# Fitting a nanobody to the loops and strand of an 8-oxo-dGTP diphosphatase

This site on 8-oxo-dGTP diphosphatase from Deferribacterales posed a problem of mixed chemistry. Alanines and glycines offered little side chain to grip, while hydrophobic residues sat among charged ones and histidines. A binder had to cover the greasy patches without stranding polar groups away from water.

Target sequence: MTDVAAAVIFKDNKVFLARRGAAQRLGGFWEFPGGKIEQGESGAEAIIREIKEELGINVQVGGLIGQCVHHYDTWSIRLIVYECDWISGRLVPRVHDDTAWVGADELASYSLAPADVHFVEPVRAIMLSRA

Starting nanobody (VHH): EVQLVESGGGLVQAGGSLRLSCAASGRTFSILSVGWFRQAPGKERTFVARILEKDGSTYYADSVKGRFTISRDNAKNTVYLQMNSLKPEDTAIYYCAADAQVSPYSYSDYWGQGTQVTVSS

Computed backbone of the complex, before any changes:
Amino acid sequence: MTDVAAAVIFKDNKVFLARRGAAQRLGGFWEFPGGKIEQGESGAEAIIREIKEELGINVQVGGLIGQCVHHYDTWSIRLIVYECDWISGRLVPRVHDDTAWVGADELASYSLAPADVHFVEPVRAIMLSRA
Amino acid sequence: EVQLVESGGGLVQAGGSLRLSCAASGRTFSILSVGWFRQAPGKERTFVARILEKDGSTYYADSVKGRFTISRDNAKNTVYLQMNSLKPEDTAIYYCAADAQVSPYSYSDYWGQGTQVTVSS
Repeated sequence: MTDVAAAVIFKDNKVFLARRGAAQRLGGFWEFPGGKIEQGESGAEAIIREIKEELGINVQVGGLIGQCVHHYDTWSIRLIVYECDWISGRLVPRVHDDTAWVGADELASYSLAPADVHFVEPVRAIMLSRA
Repeated sequence: EVQLVESGGGLVQAGGSLRLSCAASGRTFSILSVGWFRQAPGKERTFVARILEKDGSTYYADSVKGRFTISRDNAKNTVYLQMNSLKPEDTAIYYCAADAQVSPYSYSDYWGQGTQVTVSS
């Protein structure tokens, strides 16, 4: 089981989605960006590190939105999803092949990776409460 | 289990065209995407094209953009790769691959056995 942290990054009543590179497993699907939590690292630390590395931006990590376990072939992930806010930096995607800022009513129309689909409704509810 | 069978490979002159087919069969909960990969002699397998089942979005490697088109026949559970303006560099074994949901809780990828495409100069 591998723990993966994902960031729901809020800005101006929208959330950030990034599209997985077409050559990867599940390429072309959209996701909340993040990565593997390394040994000795908290979920928040992993998000800050991964978002900076992948996107070039600095985020503040807020509350836990939720977690789920997803099975791929012979391995499993625990996806741990955090509410985040964009603080600073210039968006420079390094590993994703597209990006989008998405409103509450648009979120369900994106082809999200299977693990991320579980968070559409919780994220939409948070977005509506913040508006 | 999902089984993928490629067809349509063969020998073609540079500048010519071929259409590859990928037929999916077997039991699955759903197929999420289908893609084409290729492996030239002595090289690693590389990405060619992908189509997502939900919305029909397509993606291409830079080396084939404008020449290759991936498409889906909804009625036949078959994905096609139309290859135009073929070059000797396109010579490879072409593999079909699918990302599939195999149960409500699990996912896997499946690969065909490949079909040879040879482009002569």

Every effect on binding described here, like every structure, came from computation rather than experiment. Numbering is sequential along each chain, not an antibody scheme, and residues belong to the nanobody unless marked as the target's.

## CDR2 and CDR1 at the target's A22–F29 stretch

R50→I, in CDR2, was predicted to diminish binding sharply relative to the start. The arginine had hydrogen-bonded to the backbone of target A22 and Q24 and rested against target G27. Isoleucine has no side-chain donors, which probably explains why the mutant could not be placed reliably.

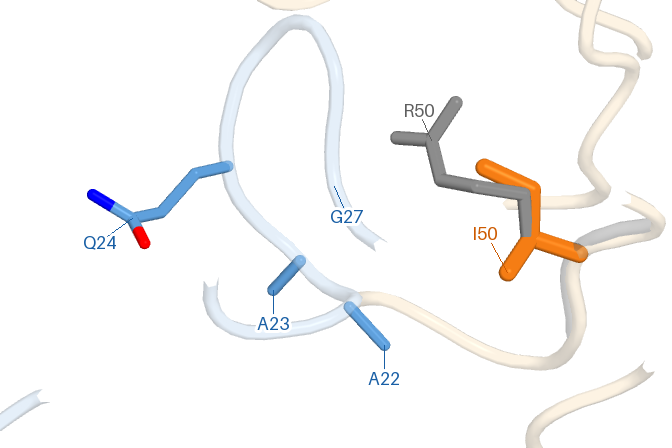
R50→I overlaid on the earlier pose, with the old side chain gray, the new one orange and target A22, A23, Q24 and G27 blue. In every panel, a dashed line is a polar contact in that particular model; a bond that most other predictions lack is treated as absent in the text.

R50→K/Y105→Q scored far below the start, with no dependable binding mode. Lysine kept the charge but lacked arginine's flat array of donors, while Y105 in CDR3 had only grazed target H71. Position 50 was the likelier cause, though the pair could not establish that.

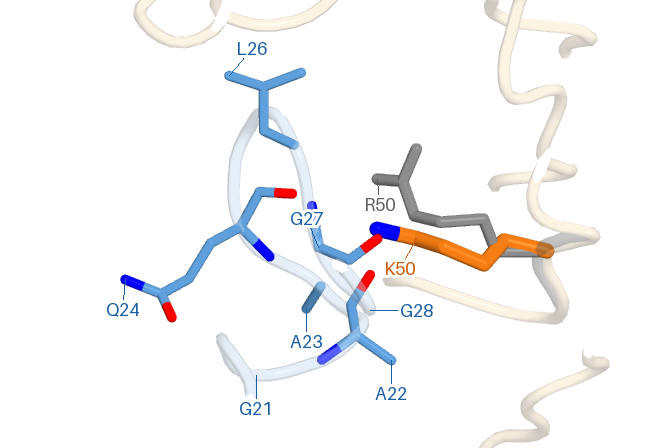
R50→K on the earlier pose, beside target A22, Q24, G27 and G28.

L32→Y, in CDR1, was expected to reduce affinity greatly. Leucine had made a hydrophobic contact with target F29. The mutant's position was uncertain, but a large ring with a polar tip may have been too much for that space.

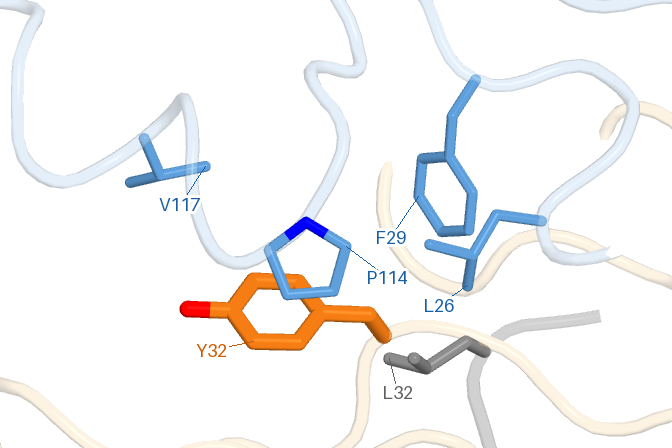
L32→Y with target L26, F29, P114 and V117.

L32→D also gave a large predicted loss, and no trustworthy pose. Aspartate is close to leucine in shape, so the likely cost was putting a charge against the ring of target F29.

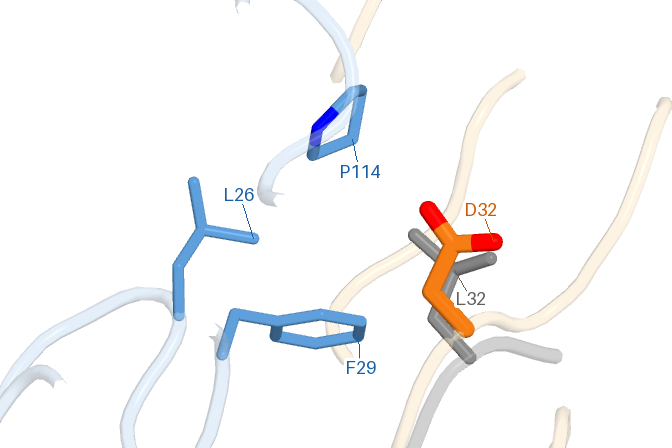
L32→D with target L26, F29 and P114.

R50→Y was expected to hurt badly, and its docking remained unresolved. Tyrosine offered bulk and one hydroxyl, apparently a poor substitute for a guanidinium group that reached the backbone of both target A22 and Q24.

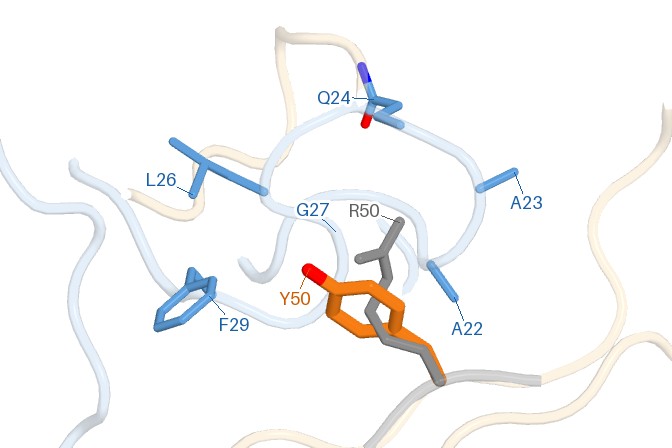
R50→Y on the earlier pose, near target A22, Q24, G27 and F29.

L32→Q/R50→S scored far below the start. It made the partner of target F29 polar and shortened the side chain that had reached the target's loop backbone. No convincing complex emerged, and either mutation could have been responsible.

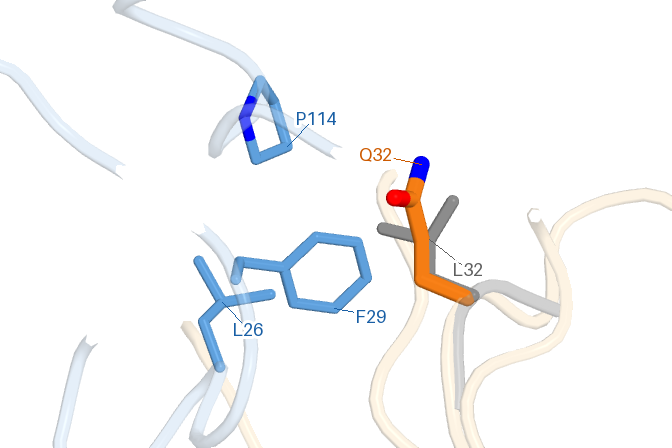
L32→Q on the earlier pose, with target L26, F29 and P114.

L32→T was predicted to diminish binding plainly, though less than tyrosine or aspartate. Its pose was also doubtful. Small and uncharged, threonine perhaps intruded less, yet offered target F29 less hydrocarbon than leucine had.

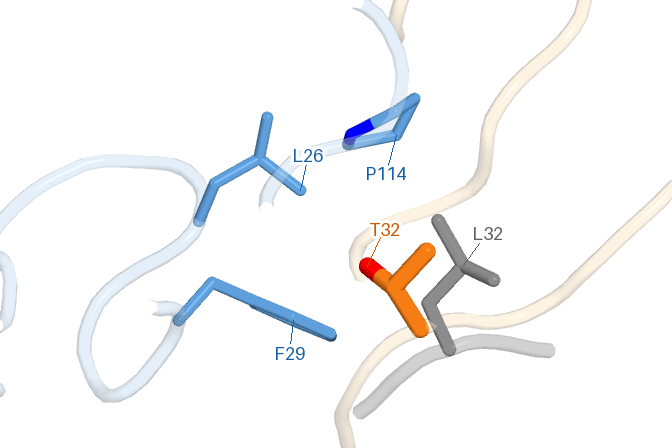
L32→T on the earlier pose, facing target L26, F29 and P114.

## CDR3 and CDR1 around target D73 and P114

S108→Y, in CDR3, brought a large predicted loss, leaving the start as the running best. Serine had hydrogen-bonded to target D73. Tyrosine carries its hydroxyl much farther out and probably could not recreate that bond, although no reliable model showed where it went.

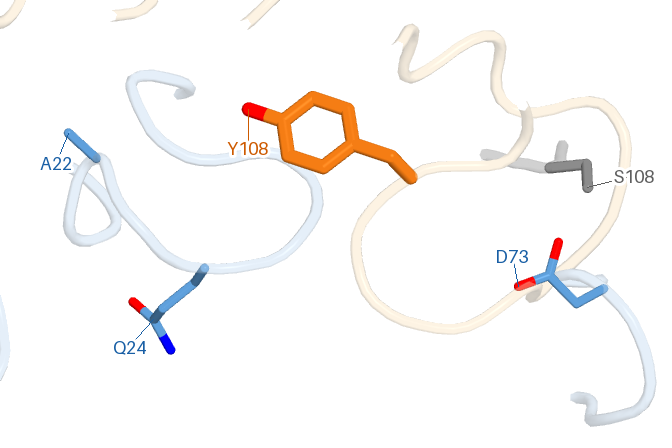
S108→Y on the earlier pose, with target A22, Q24 and D73.

L32→I was expected to enhance affinity and became the running best. Isoleucine kept the contact with target F29 and added target P114, suggesting that the same hydrophobic volume fitted better when branched nearer the backbone. Elsewhere, the P104 backbone gained a hydrogen bond to target H118, Y107 traded target H70 for target L26, and D99 lost its hydrogen bond to the backbone of target L26. The gain may therefore have included a shift in CDR3.

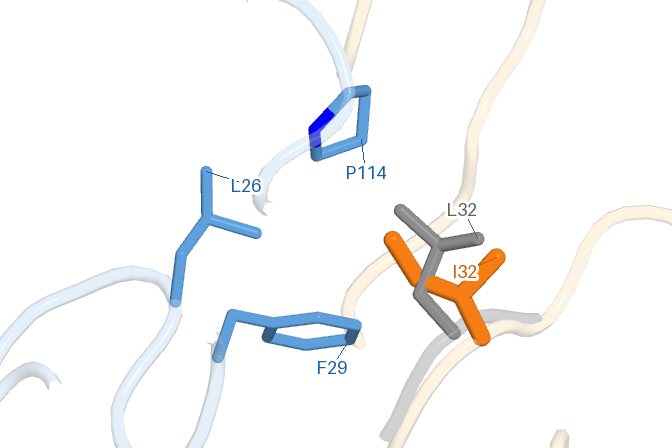
L32→I among target L26, F29 and P114.

Y107→W, made with I32 in place, scored about level with the running best and was not kept. Tryptophan preserved the packing against target L26 and Y72 and the main-chain hydrogen bond to target H71. It also reached target R25, but the extra contact brought no evident benefit.

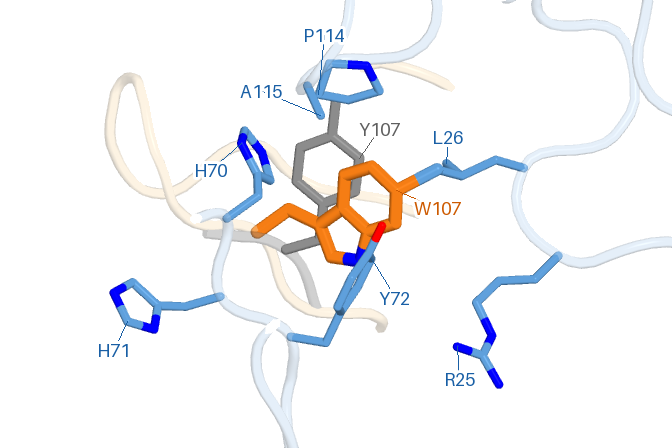
Y107→W with target R25, L26, H71 and Y72.

## The three CDRs around target L26–F29

R50→H was predicted to diminish binding severely. In the running best, arginine hydrogen-bonded to the backbone of target A22, Q24 and G27. Histidine, shorter and mostly neutral, presumably could not span that loop, and no credible pose was found.

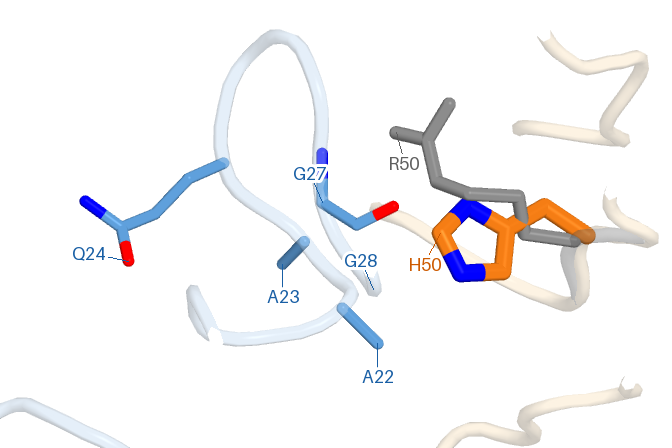
R50→H on the earlier pose, beside target A22, Q24 and G27.

I32→R/K54→R scored far below the running best, without a settled orientation. I32 had lain against target F29 and P114, and K54 in CDR2 against target S111. A long, charged side chain at the hydrophobic contact seemed the harsher change, but neither mutation was tested alone.

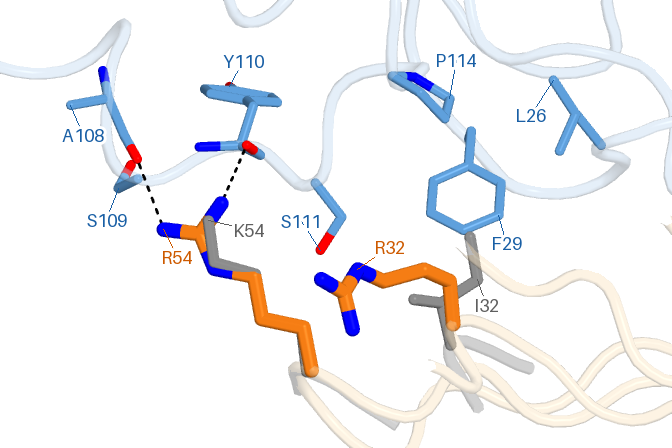
I32→R/K54→R with target F29, S109, Y110, S111 and P114.

D99→Y, in CDR3, was expected to reduce affinity steeply. By then the aspartate only touched target L26, so its contacts did not explain the size of the loss. Crowding by the ring or removal of the charge was possible, but the model was too uncertain to tell.

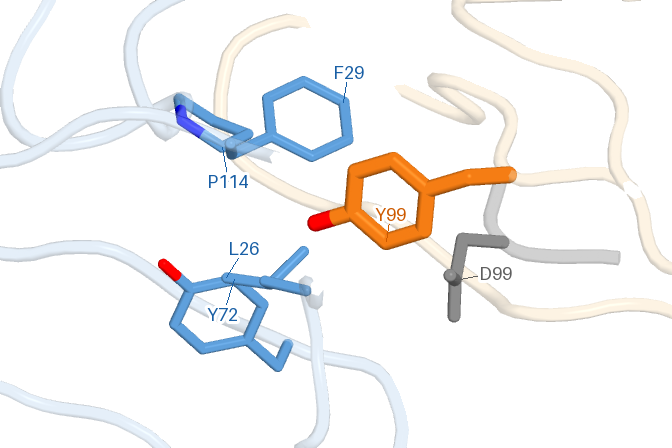
D99→Y with target L26, F29, Y72 and P114.

## CDR3 along the target's V69–Y72 strand

Y105→T/Y107→V was predicted to boost binding strongly, and both mutations joined I32 in the running best. Each position kept its main-chain hydrogen bond with target H71, while position 105 gave up its contact with target H118. V107 retained target Y72, left target L26 and picked up target H70 and P114. Threonine and valine are β-branched and favor extended backbones, so they may have helped CDR3 pair with the strand. The credit belonged to the pair, since neither was isolated.

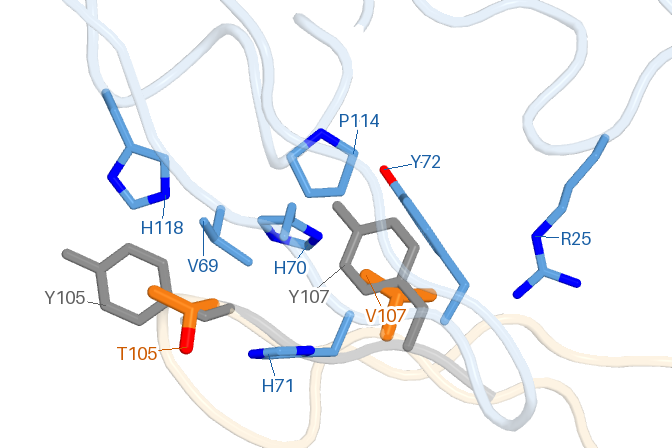
Y105→T/Y107→V with target H70, H71, Y72, P114 and H118.

## Contacts at target G28, F29 and H71

S33→V, in CDR1, was expected to hurt considerably. Serine had sat against target F29, and the mutant had no well-defined pose. Although valine is generally a reasonable partner for an aromatic ring, this spot may have had room only for something smaller.

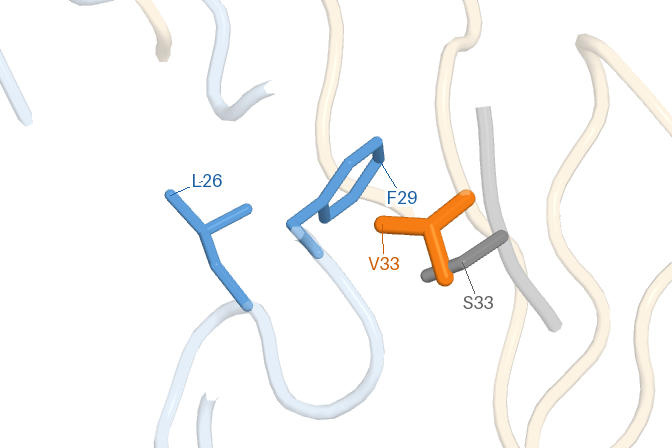
S33→V beside target L26 and F29.

Y59→H, in CDR2, gave a clear predicted gain and was carried forward. Histidine kept the packing against target R19, A22 and G28 but lost tyrosine's hydrogen bond to the backbone of target G28. K54 gained contact with target S109, while R50 lost its bond to target Q24 and D99 its contact with target L26. These changes did not readily explain the improvement, though the smaller ring may have fitted more easily.

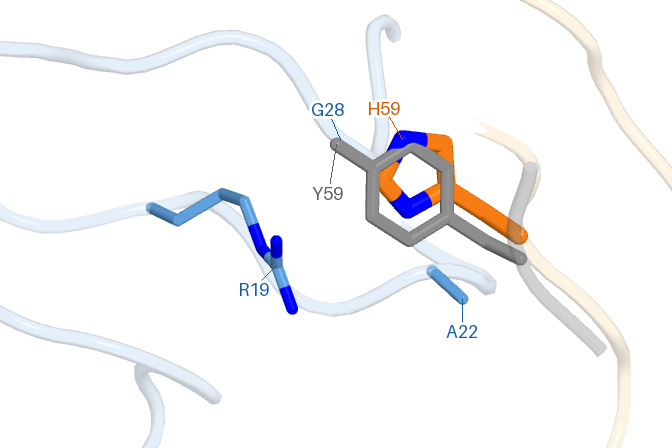
Y59→H with target R19, A22 and G28.

T105→F left predicted binding essentially unchanged, so threonine stayed. Phenylalanine maintained the main-chain bond with target H71 and touched target H118, while S106 gained contact with target H71. An aromatic ring was thus tolerated, suggesting that β-branching at 105 was not essential.

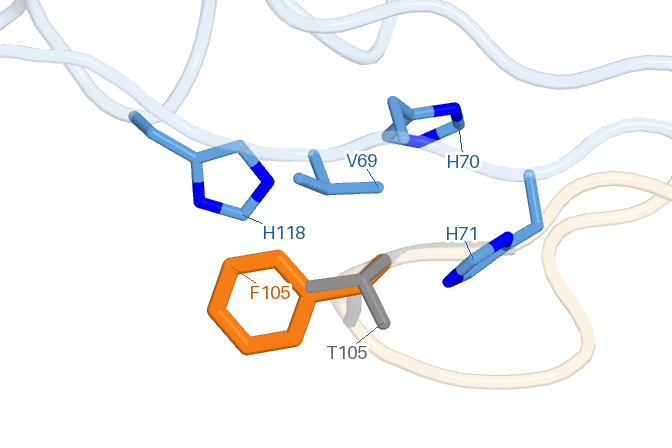
T105→F with target V69, H70, H71 and H118.

R50→Q scored far below the running best and could not be docked with confidence. Arginine had still been bonded to the backbone of target A22 and G27. Glutamine can donate hydrogen bonds but is shorter and neutral, so polarity alone was apparently insufficient.

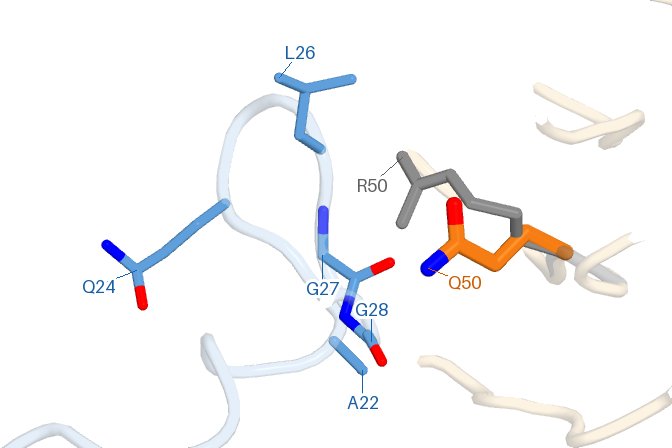
R50→Q on the earlier pose, near target A22, Q24 and G27.

## The interface as a whole

The best design carried L32→I/Y59→H/Y105→T/Y107→V. It scored far above the start and had a confidently modelled interface.

Final sequence: EVQLVESGGGLVQAGGSLRLSCAASGRTFSIISVGWFRQAPGKERTFVARILEKDGSTHYADSVKGRFTISRDNAKNTVYLQMNSLKPEDTAIYYCAADAQVSPTSVSDYWGQGTQVTVSS

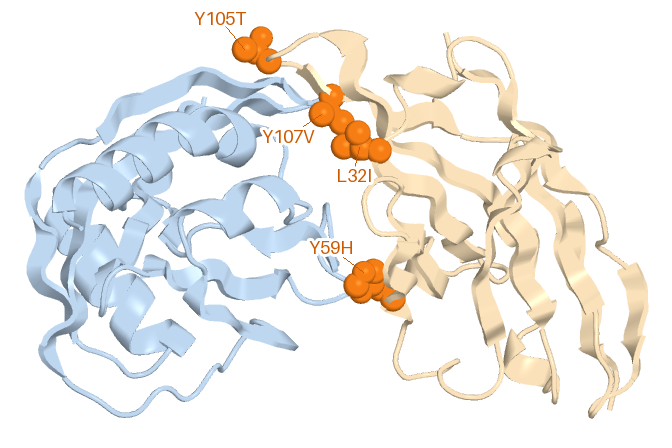
The whole final complex, with the target pale blue, the nanobody pale orange and the side chains changed from the start as orange spheres.

At the target's A22–G27 loop, the predictions favored arginine at 50 bonding to the backbone, flanked by framework F47 and by histidine rather than tyrosine at 59. Around target F29, they favored a medium aliphatic residue at 32, isoleucine above leucine, beside a small serine at 33. L52 also covered target F29, while K54 and D55 hydrogen-bonded to the target's A108–S111 stretch, though none of these three was probed alone.

Along the target strand, they favored main-chain pairing with target H71, with valine at 107 and either threonine or phenylalanine at 105. Short polar residues completed that side, with S108 bonded to target D73 and D99 forming a salt bridge with target R25 in the final model. The changes to avoid, by these predictions, were replacing R50, putting polar, charged or bulky residues at 32, and enlarging the side chains at 33, 99 or 108.